The starting design was a 64-residue minibinder of two helices joined by a loop, modelled against an Lcl C-terminal domain-containing protein from Bacteroidota.

Target sequence: MEIGEAYQGGIIAYILQPGDEGYDTKVTHGIIAAPVDQSTGIQWYNGSYTTTGVTGTALGTGQANTTAIVNSQGSGSYAAQLCNDLVLNDYDEWYLPSKDELNKLYLNREAIGGFLISVLYWSSTENAALYAWTHDLNGFQVFNIKDLRLRVRAVRTF

Starting sequence: MEKVDFEKELAAIEEEERQALERLENDKSISDEDRAFARDNLYYSADHMKSVLERQIAKDKAAQ

The two are predicted to dock like this:
């Protein structure tokens, strides 16, 4: 089992290492990236600038972040809802990666494939009522206004 | 895999910047102070992305 291998409906994007939260010496855990971007342009917010309280930055927090955003913002056309509703390759546990999970996708971007560099991808990590964290898949992370129409690559844990 | 067309991607960033600025200037739900900060943040992000792509375009031309 290696990064870049097809597995469970996507591509292995990261494998937990010793020291990572949830690492297990007997069971391999990690992150699966969807094979393609789920949107080339979708907003983070639901149309209103409110604080969702979603502060998880760390590896392993993206699923909880995604659920919390949807619970806070309700139904709508936005990044977290898109991932939460996604059924892809018979899997439905897709979520919007946290800031640090998205950085793992960046580090392994060549093995995963299908990313555009120097365009921004949304993470599930909020910065403020107006802002959420993004990554340009070229080593630059910045928070941006939530109404921007940015790219989304959904992920799952395994 | 198709080679990334950096000039096409640069144009796409400039168009999204233009549209994002238009939305920002027309959104009356944002205070003047928050609008000014968001405008500066948008320029910062767009400028970074454009400069990275401009460097790639120059590298590709120099390699010809």
């Amino acid at each position: 089992m290696e990064i870049g291998e097809a597995y469970q409906g996507g591509i292995i994007a990261y494998i937990l290492q010793p020291g990572d939260e949830g690492y297990d010496t007997k069971v391999t855990h990690g992150i699966i990236a969807a094979p393609v971007d789920q949107s080339t342009g979708i907003q983070w917010y639901n149309g209103s600038y409110t604080t969702t309280g979603v502060t998880g930055t760390a590896l392993g927090t993206g699923q909880a972040n995604t659920t919390a955003i949807v619970n806070s913002q309700g139904s709508g056309s936005y990044a977290a809802q898109l991932c939460n509703d996604l059924v892809l390759n018979d899997y439905d546990e897709w979520y919007l990666p946290s800031k640090d999970e998205l950085n793992k996708l960046y580090l392994n971007r060549e093995a995963i494939g299908g990313f555009l560099i120097s365009v921004l991808y949304w993470s599930s990590t909020e910065n403020a009522a107006l802002y959420a964290w993004t990554h340009d898949l070229n080593g630059f992370q910045v928070f941006n206004i939530k109404d921007l129409r940015l790219r989304v690559r959904a992920v799952r844990t395994f | 895999m198709e080679k990334v067309d950096f000039e096409k991607e640069l144009a796409a960033i400039e168009e999204e910047e233009r549209q994002a600025l238009e939305r920002l200037e027309n959104d009356k739900s944002i205070s003047d102070e928050d609008r000014a900060f968001a405008r500066d943040n948008l320029y910062y992000s767009a400028d970074h992305m454009k400069s990275v792509l401009e460097r790639q375009i120059a590298k590709d031309k120099a390699a010809q």

All structures were computed, and the effect of each swap was inferred from those predictions rather than measured.

Helix 2 supplied most of the interface. Its Phe37, Ala38 and Tyr44 lay across target strands bearing Tyr131, Phe140, Val142 and Phe143, while its Asn41, Ser45 and His48 formed hydrogen bonds to the target's Phe143 backbone, Asn144 and Asp136, respectively. Binder Leu42 met target Leu148, and binder Met49 and Leu53 reached the target loop around Ser118. At the opposite end, binder Ile30 and Asp34 rested against target Tyr49 and Leu130. From helix 1, Arg23 formed a salt bridge with target Asp147, close to the like charge of target Arg149.

## Variant 1

In the p.Gln19Lys + p.Asp40Ala + p.Leu53Ala variant, predicted recognition of the target was far better. Positions 19 and 40 had no consistent target contact before or after. Ala53 only grazed target Ser118, where leucine had packed, while binder Phe6 and Val52 gained contacts with target Ser118 and Ile117, respectively. The smaller side chain may have let these neighbours settle, although no swap was isolated. This variant became the working design.

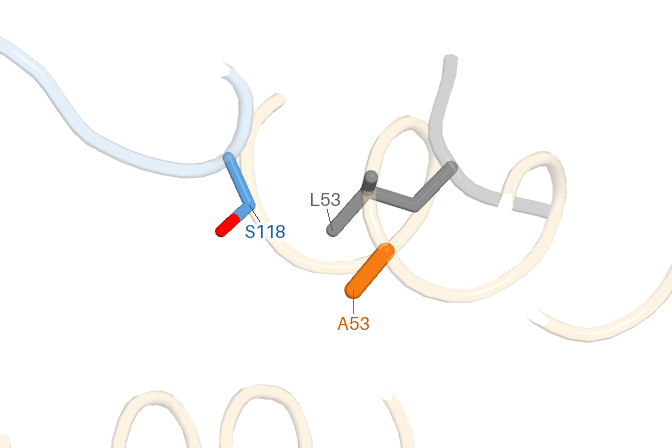
The p.Leu53Ala swap beside target Ser118, with the old side chain in gray, the new in orange and the target in blue. Only one of the repeated predictions is pictured each time, with dashes for its possible hydrogen bonds; only those that persist from model to model count as bonds in the text.

## Variant 2

For p.Phe6Tyr, the computed strength of binding grew. Both rings packed against target Ile117 and Ser118, so the contacts did not explain the gain, though a hydroxyl may suit this partly polar loop. The swap was carried forward.

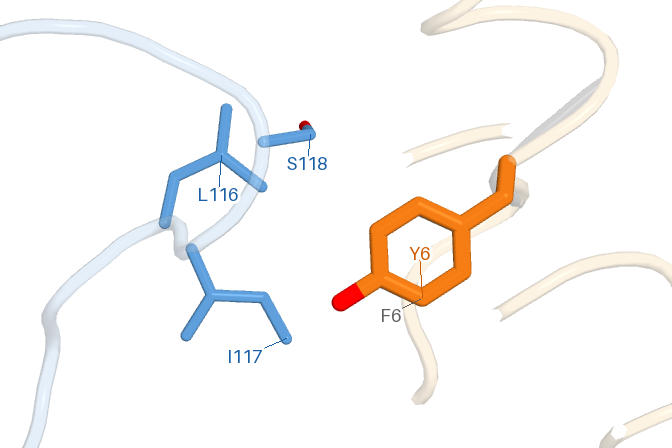
The p.Phe6Tyr swap with target Leu116, Ile117 and Ser118.

## Variant 3

Predicted affinity after p.Glu25Lys + p.Asp47Asn + p.Glu54Arg was essentially unchanged. None of these helical positions engaged the target in either form, which probably explained why a sizeable shift toward positive charge mattered so little. The swaps were not kept.

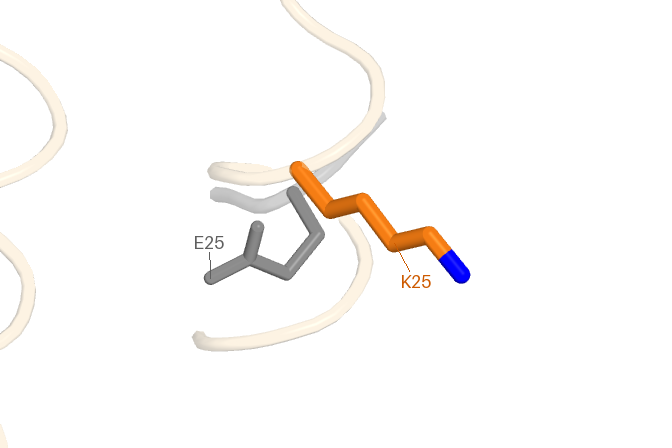
The p.Glu25Lys swap, with no target residue near enough to draw.

## Variant 4

The p.Glu16Leu + p.Leu42Met + p.Gln56Glu variant was predicted to be a far weaker binder than the working design. The binder shifted on the target: position 16 moved from the fringe of target Arg149 onto Phe143, position 42 left target Leu148 for Phe140, and position 56 lost target Ile117. New hydrophobic surface on helix 1 may have encouraged a poorer placement, but the causes could not be separated.

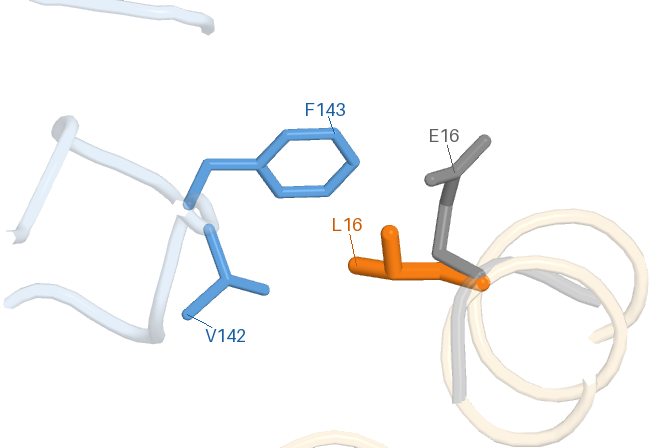
The p.Glu16Leu swap near target Val142 and Phe143, with the old binder laid onto the new pose.

## Variant 5

With p.Tyr6Glu + p.Arg23Gln + p.Tyr44Val, modelled recognition was far poorer. Glu6 gave up the ring's packing on target Ile117 and Ser118. Gln23 kept a hydrogen bond to the backbone of target Asp147 but lost the salt bridge, and Val44 reached target Phe140 but no longer Val142. Other contacts rearranged, including a new hydrogen bond from binder Asp27 to target Tyr49, apparently without compensating for the missing rings and charge pair.

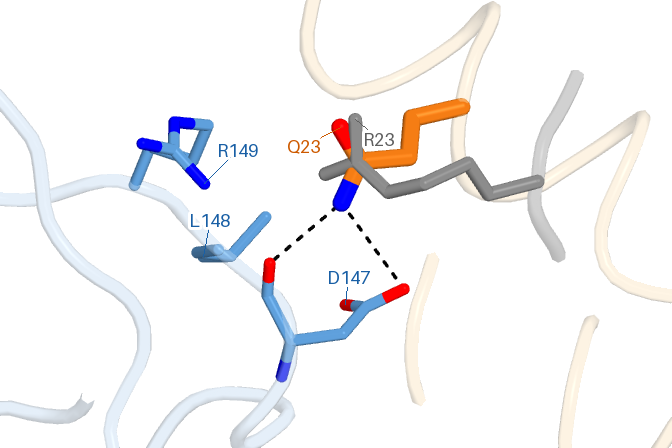
The p.Arg23Gln swap with target Asp147, Leu148 and Arg149.

## Variant 6

For p.Ile30Met + p.His48Asp + p.Gln56Val, the expected strength of binding shrank sharply. The binder could not be placed reliably, so its new contacts were unknown. Previously, Ile30 had packed against target Tyr49 and Leu130, Gln56 against target Ile117, and His48 against target Phe140 while bonding to Asp136. An aspartate facing that carboxylate was one plausible source of repulsion.

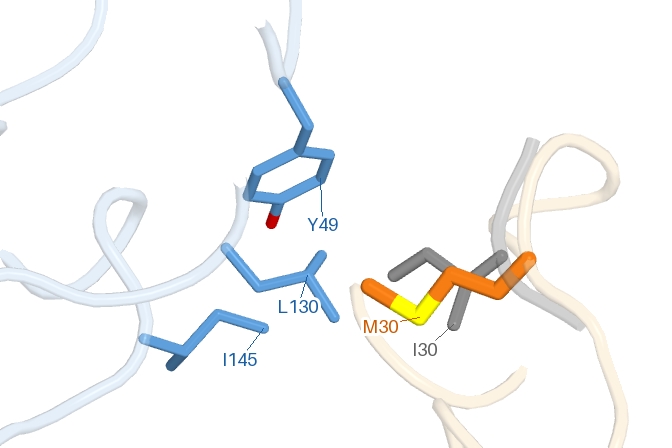
The p.Ile30Met swap with target Tyr49, Leu130 and Ile145.

## Variant 7

Computed affinity after p.Val52Pro was greatly reduced. Valine had rested on target Ile117 and Ser118, whereas proline only brushed target Asn138. The losses spread to the hydrogen bond between binder His48 and target Asp136, and to packing by binder Val4 and Tyr6. Proline lacks the backbone amide hydrogen that a helix uses, and probably distorted this part of helix 2.

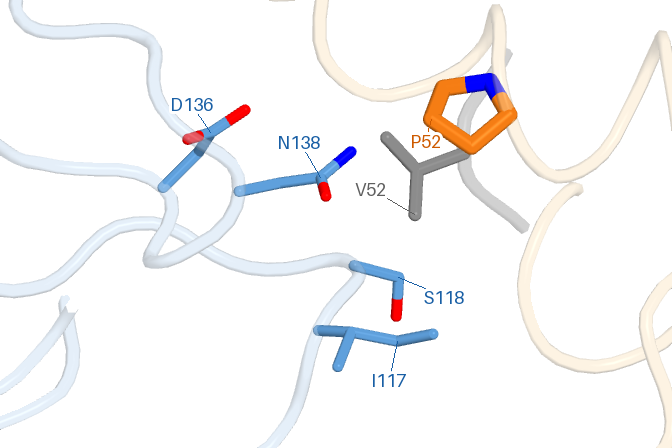
The p.Val52Pro swap with target Ile117, Ser118, Asp136 and Asn138.

## Variant 8

The p.Glu16Val + p.Arg23Lys + p.Tyr44Trp variant was modelled as a much weaker binder than the working design. No dependable arrangement of the complex emerged. Glu16 had been marginal to the interface, but Arg23 had held target Asp147, and Tyr44 had covered target Phe140 and Val142. Lysine offers fewer hydrogen-bond donors than arginine and tryptophan needs more room than tyrosine, so either seemingly conservative swap could have contributed.

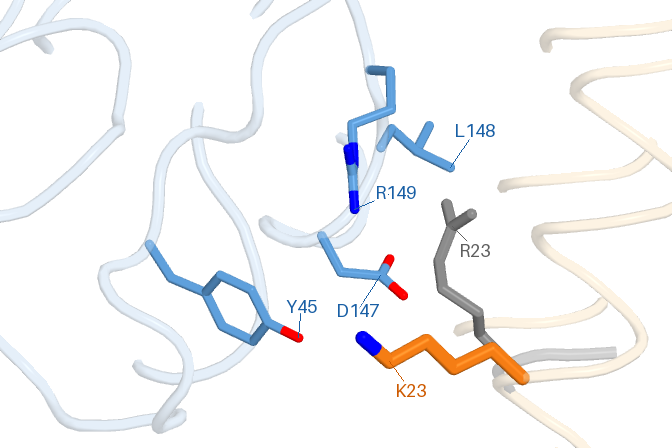
The p.Arg23Lys swap near target Asp147, Leu148 and Arg149, with the variant laid onto the earlier pose.

## Variant 9

In the p.Glu9Leu + p.Asp27Gln + p.Asp34Ser variant, predicted recognition was much poorer. Glu9 had lain against target Leu116, Asp34 against target Leu130, and Asp27 at the edge of target Tyr49. The variant's position was uncertain, and these modest former contacts did not explain so large a loss.

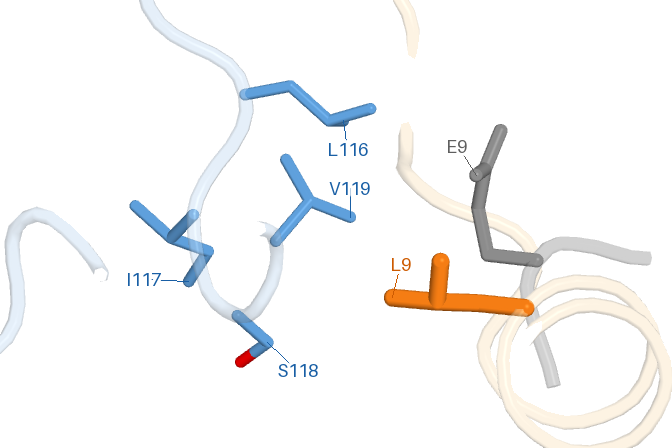
The p.Glu9Leu swap beside the target loop from Leu116 to Val119.

## Variant 10

For p.Ser29Asp + p.Phe37Gln + p.Ser45Val, modelled binding strength fell steeply. Gln37 kept only a light touch on target Tyr131, where phenylalanine had packed against both Tyr131 and Phe143. Val45 exchanged the hydrogen bond to target Asn144 for packing on Val142, which binder Tyr44 ceased to contact. Position 29 lost a glancing contact with target Tyr49. Binder Asn41 picked up a bond to target Asn144, but this seemingly could not offset the disruption along the strands.

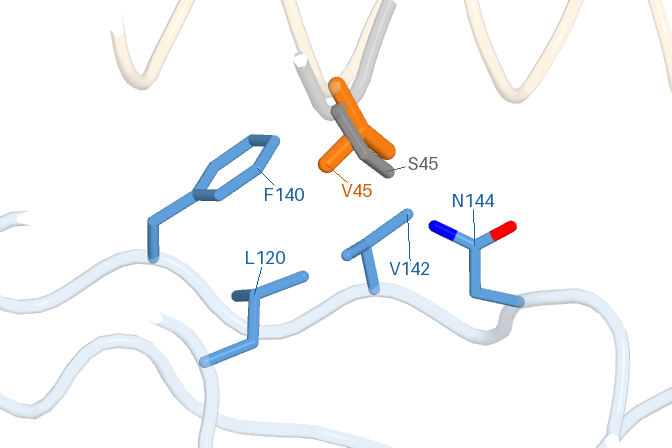
The p.Ser45Val swap with target Leu120, Phe140, Val142 and Asn144.

## Variant 11

Expected affinity after p.Phe37Tyr was about the same. Tyrosine preserved the packing against target Tyr131 and Phe143, suggesting that this aromatic patch accepted either ring and gained little from a hydroxyl. The working design retained Phe37.

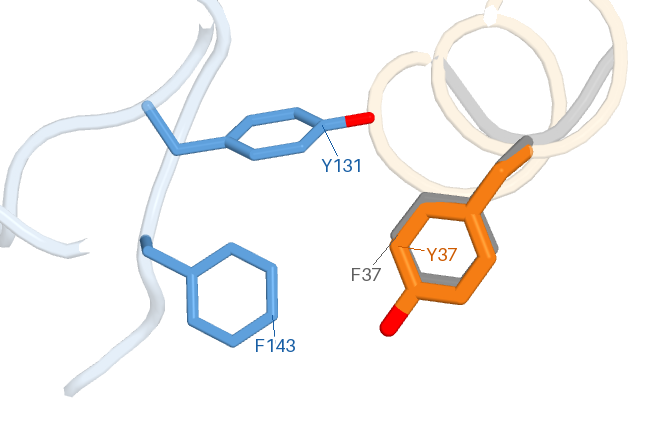
The p.Phe37Tyr swap with target Tyr131 and Phe143.

## Variant 12

The p.Ser45Ala + p.Met49Gln + p.Val52His variant was computed to bind far more weakly than the working design. Ala45 lost the hydrogen bond to target Asn144. Gln49 bonded to the backbone of target Ser118 but abandoned Val119 and Leu120, hydrophobic residues presumably better matched by methionine. His52 retained valine's partners, target Ile117 and Ser118, yet nearby binder His48 lost its bond to target Asp136. Any of the swaps could have contributed.

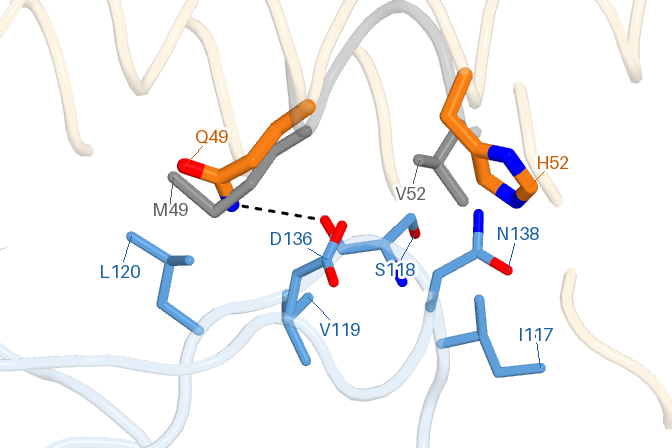
The p.Met49Gln + p.Val52His swaps with target Ile117 to Leu120, Asp136 and Asn138.

## Variant 13

With p.Ile13Gly, computed recognition was far poorer. Isoleucine had only skimmed target Ser118 and glycine made no lasting contact, so the interface alone did not account for the drop. Glycine favours helices poorly and has no side chain to pack, and it may have loosened the binder's own fold.

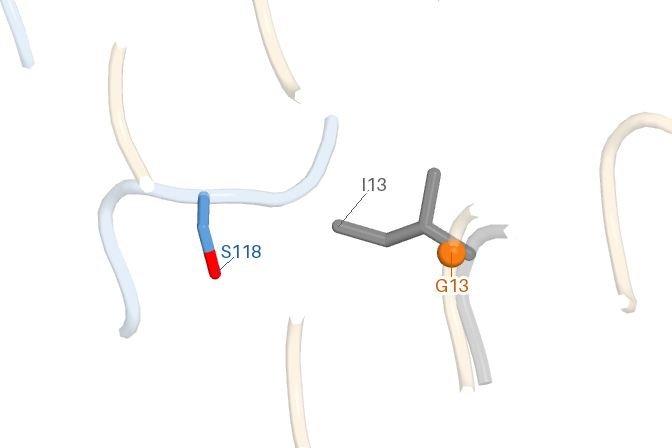
The p.Ile13Gly swap beside target Ser118.

## Variant 14

For p.Glu14Lys + p.Ala46Phe + p.Asp47Asn, the predicted strength of binding grew. Phe46 reached target Leu148, which alanine had not, and binder Leu42 gained packing on target Ile145. Positions 14 and 47 remained off the interface. Fuller coverage of this hydrophobic patch was the likeliest explanation, although Phe46 was never tested alone. All three swaps entered the working design.

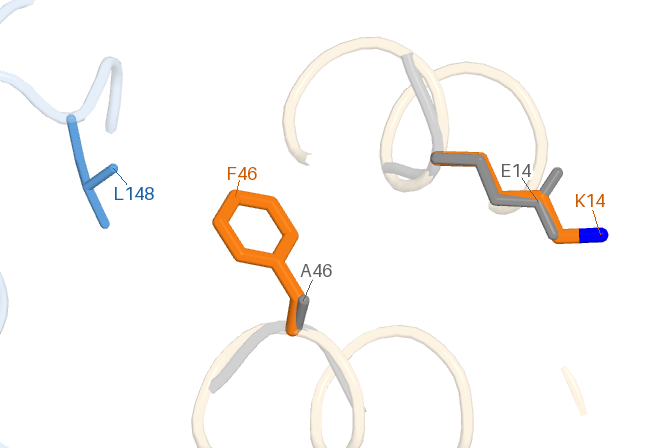
The p.Glu14Lys + p.Ala46Phe swaps, shown with target Leu148.

## Variant 15

Modelled affinity after p.Tyr6Trp + p.Ala20Asp + p.Ser29Thr was severely reduced. The complex had no trustworthy geometry, leaving the cause open. Tryptophan may have been too large for tyrosine's site on target Ile117 and Ser118, and Asp20 put a charge where alanine had bordered the target's hydrophobic Leu148. Ser29 had scarcely met target Tyr49.

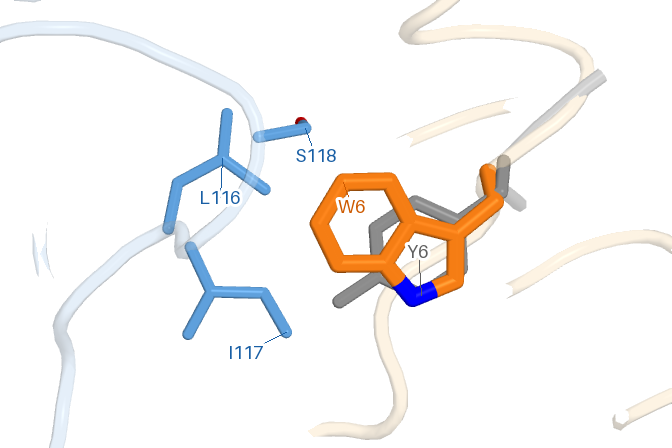
The p.Tyr6Trp swap near target Leu116, Ile117 and Ser118, with the variant laid onto the earlier pose.

## Variant 16

The p.Arg23Glu variant was predicted to be a weaker binder than the working design. Reversing the charge created a salt bridge with target Arg149, but replaced the salt bridge and backbone hydrogen bond to target Asp147 with a like-charge approach. Binder Glu9 and Gln56 also lost their packing on target Leu116 and Ile117. Of the target's two charges, Asp147 appeared to be the more valuable partner.

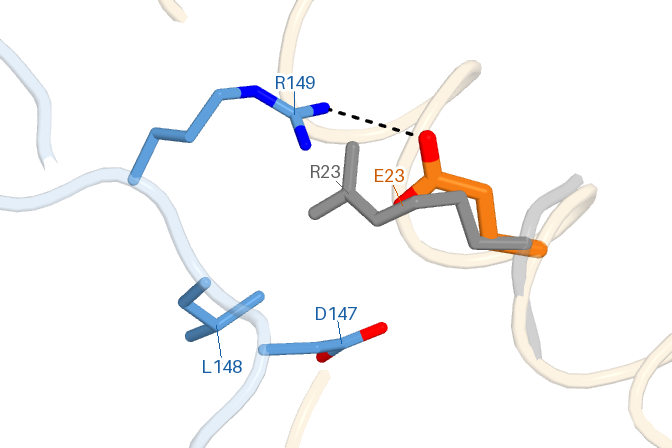
The p.Arg23Glu swap with target Asp147, Leu148 and Arg149.

## Variant 17

In the p.Arg23Asp + p.Ile30Met + p.Met49Ile variant, expected recognition was far poorer. Asp23 faced the like charge of target Asp147 without the bridge to Arg149 that the longer glutamate had made. Met30 held target Tyr49 and Leu130 more loosely than isoleucine had, and the branched Ile49 kept target Ser118 and Leu120 but lost Val119. Repulsion and looser packing probably acted together.

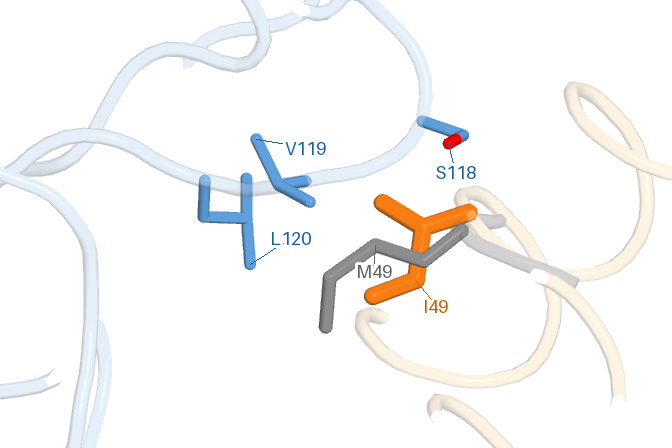
The p.Met49Ile swap with target Ser118, Val119 and Leu120.

## Variant 18

For p.Tyr6Lys + p.Glu9Lys + p.Phe46Glu, computed binding strength dropped greatly. No reliable bound structure was obtained. Charged side chains had replaced the rings resting on target Ile117, Ser118 and Leu148, and the charge beside target Leu116 was reversed. Burying charges against largely nonpolar surface is costly, which may have contributed.

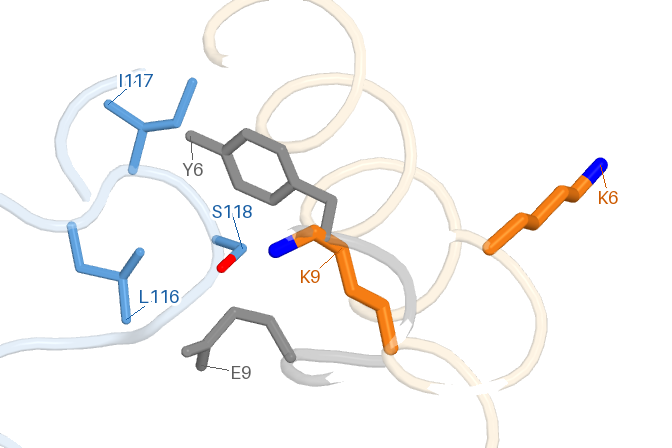
The p.Tyr6Lys + p.Glu9Lys swaps near target Leu116, Ile117 and Ser118, with the variant laid onto the earlier pose.

## The final design and the target's preferences

The best design overall was variant 14, which had accumulated p.Phe6Tyr + p.Glu14Lys + p.Gln19Lys + p.Asp40Ala + p.Ala46Phe + p.Asp47Asn + p.Leu53Ala. Its interface was modelled with confidence, and its predicted binding was far better than that of the starting design.

Final sequence: MEKVDYEKELAAIKEEERKALERLENDKSISDEDRAFARANLYYSFNHMKSVAERQIAKDKAAQ

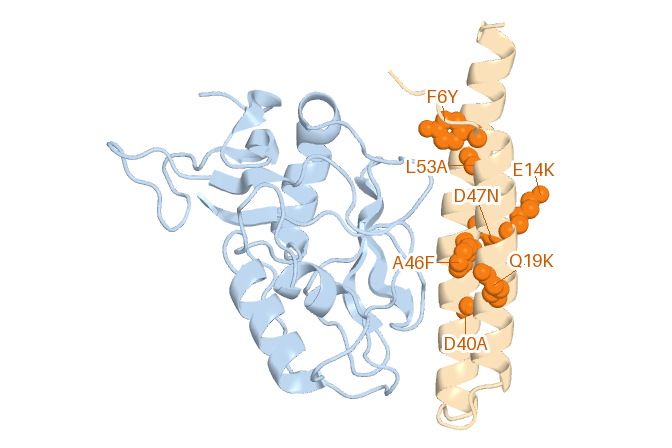
The final complex, with the target in pale blue, the binder in pale orange and side chains that differ from the start as orange spheres.

The predictions favoured a binder whose helix 2 combined aromatic packing with specific hydrogen bonds. Along the target strands, this meant phenylalanine or tyrosine at binder position 37, tyrosine at 44, and polar Asn41, Ser45 and His48. The target loop from Leu116 to Leu120 was best served by binder Tyr6, flexible and hydrophobic Met49, and compact Val52 beside a small residue at 53. Target Ile145 and Leu148 suited hydrophobic side chains at binder positions 42 and 46, target Tyr49 and Leu130 suited isoleucine at 30, and target Asp147 suited arginine at 23.

Single swaps supported tyrosine over phenylalanine at binder position 6 and either ring at 37, and argued against glycine at 13, glutamate at 23 and proline at 52. The other preferences rested on combined swaps or modelled contacts and were less certain. Within those limits, the predictions favoured keeping both helices intact and avoiding acids opposite target Asp136 or Asp147, tryptophan at binder positions 6 or 44, and polar or charged replacements for the side chains covering the target's hydrophobic patches.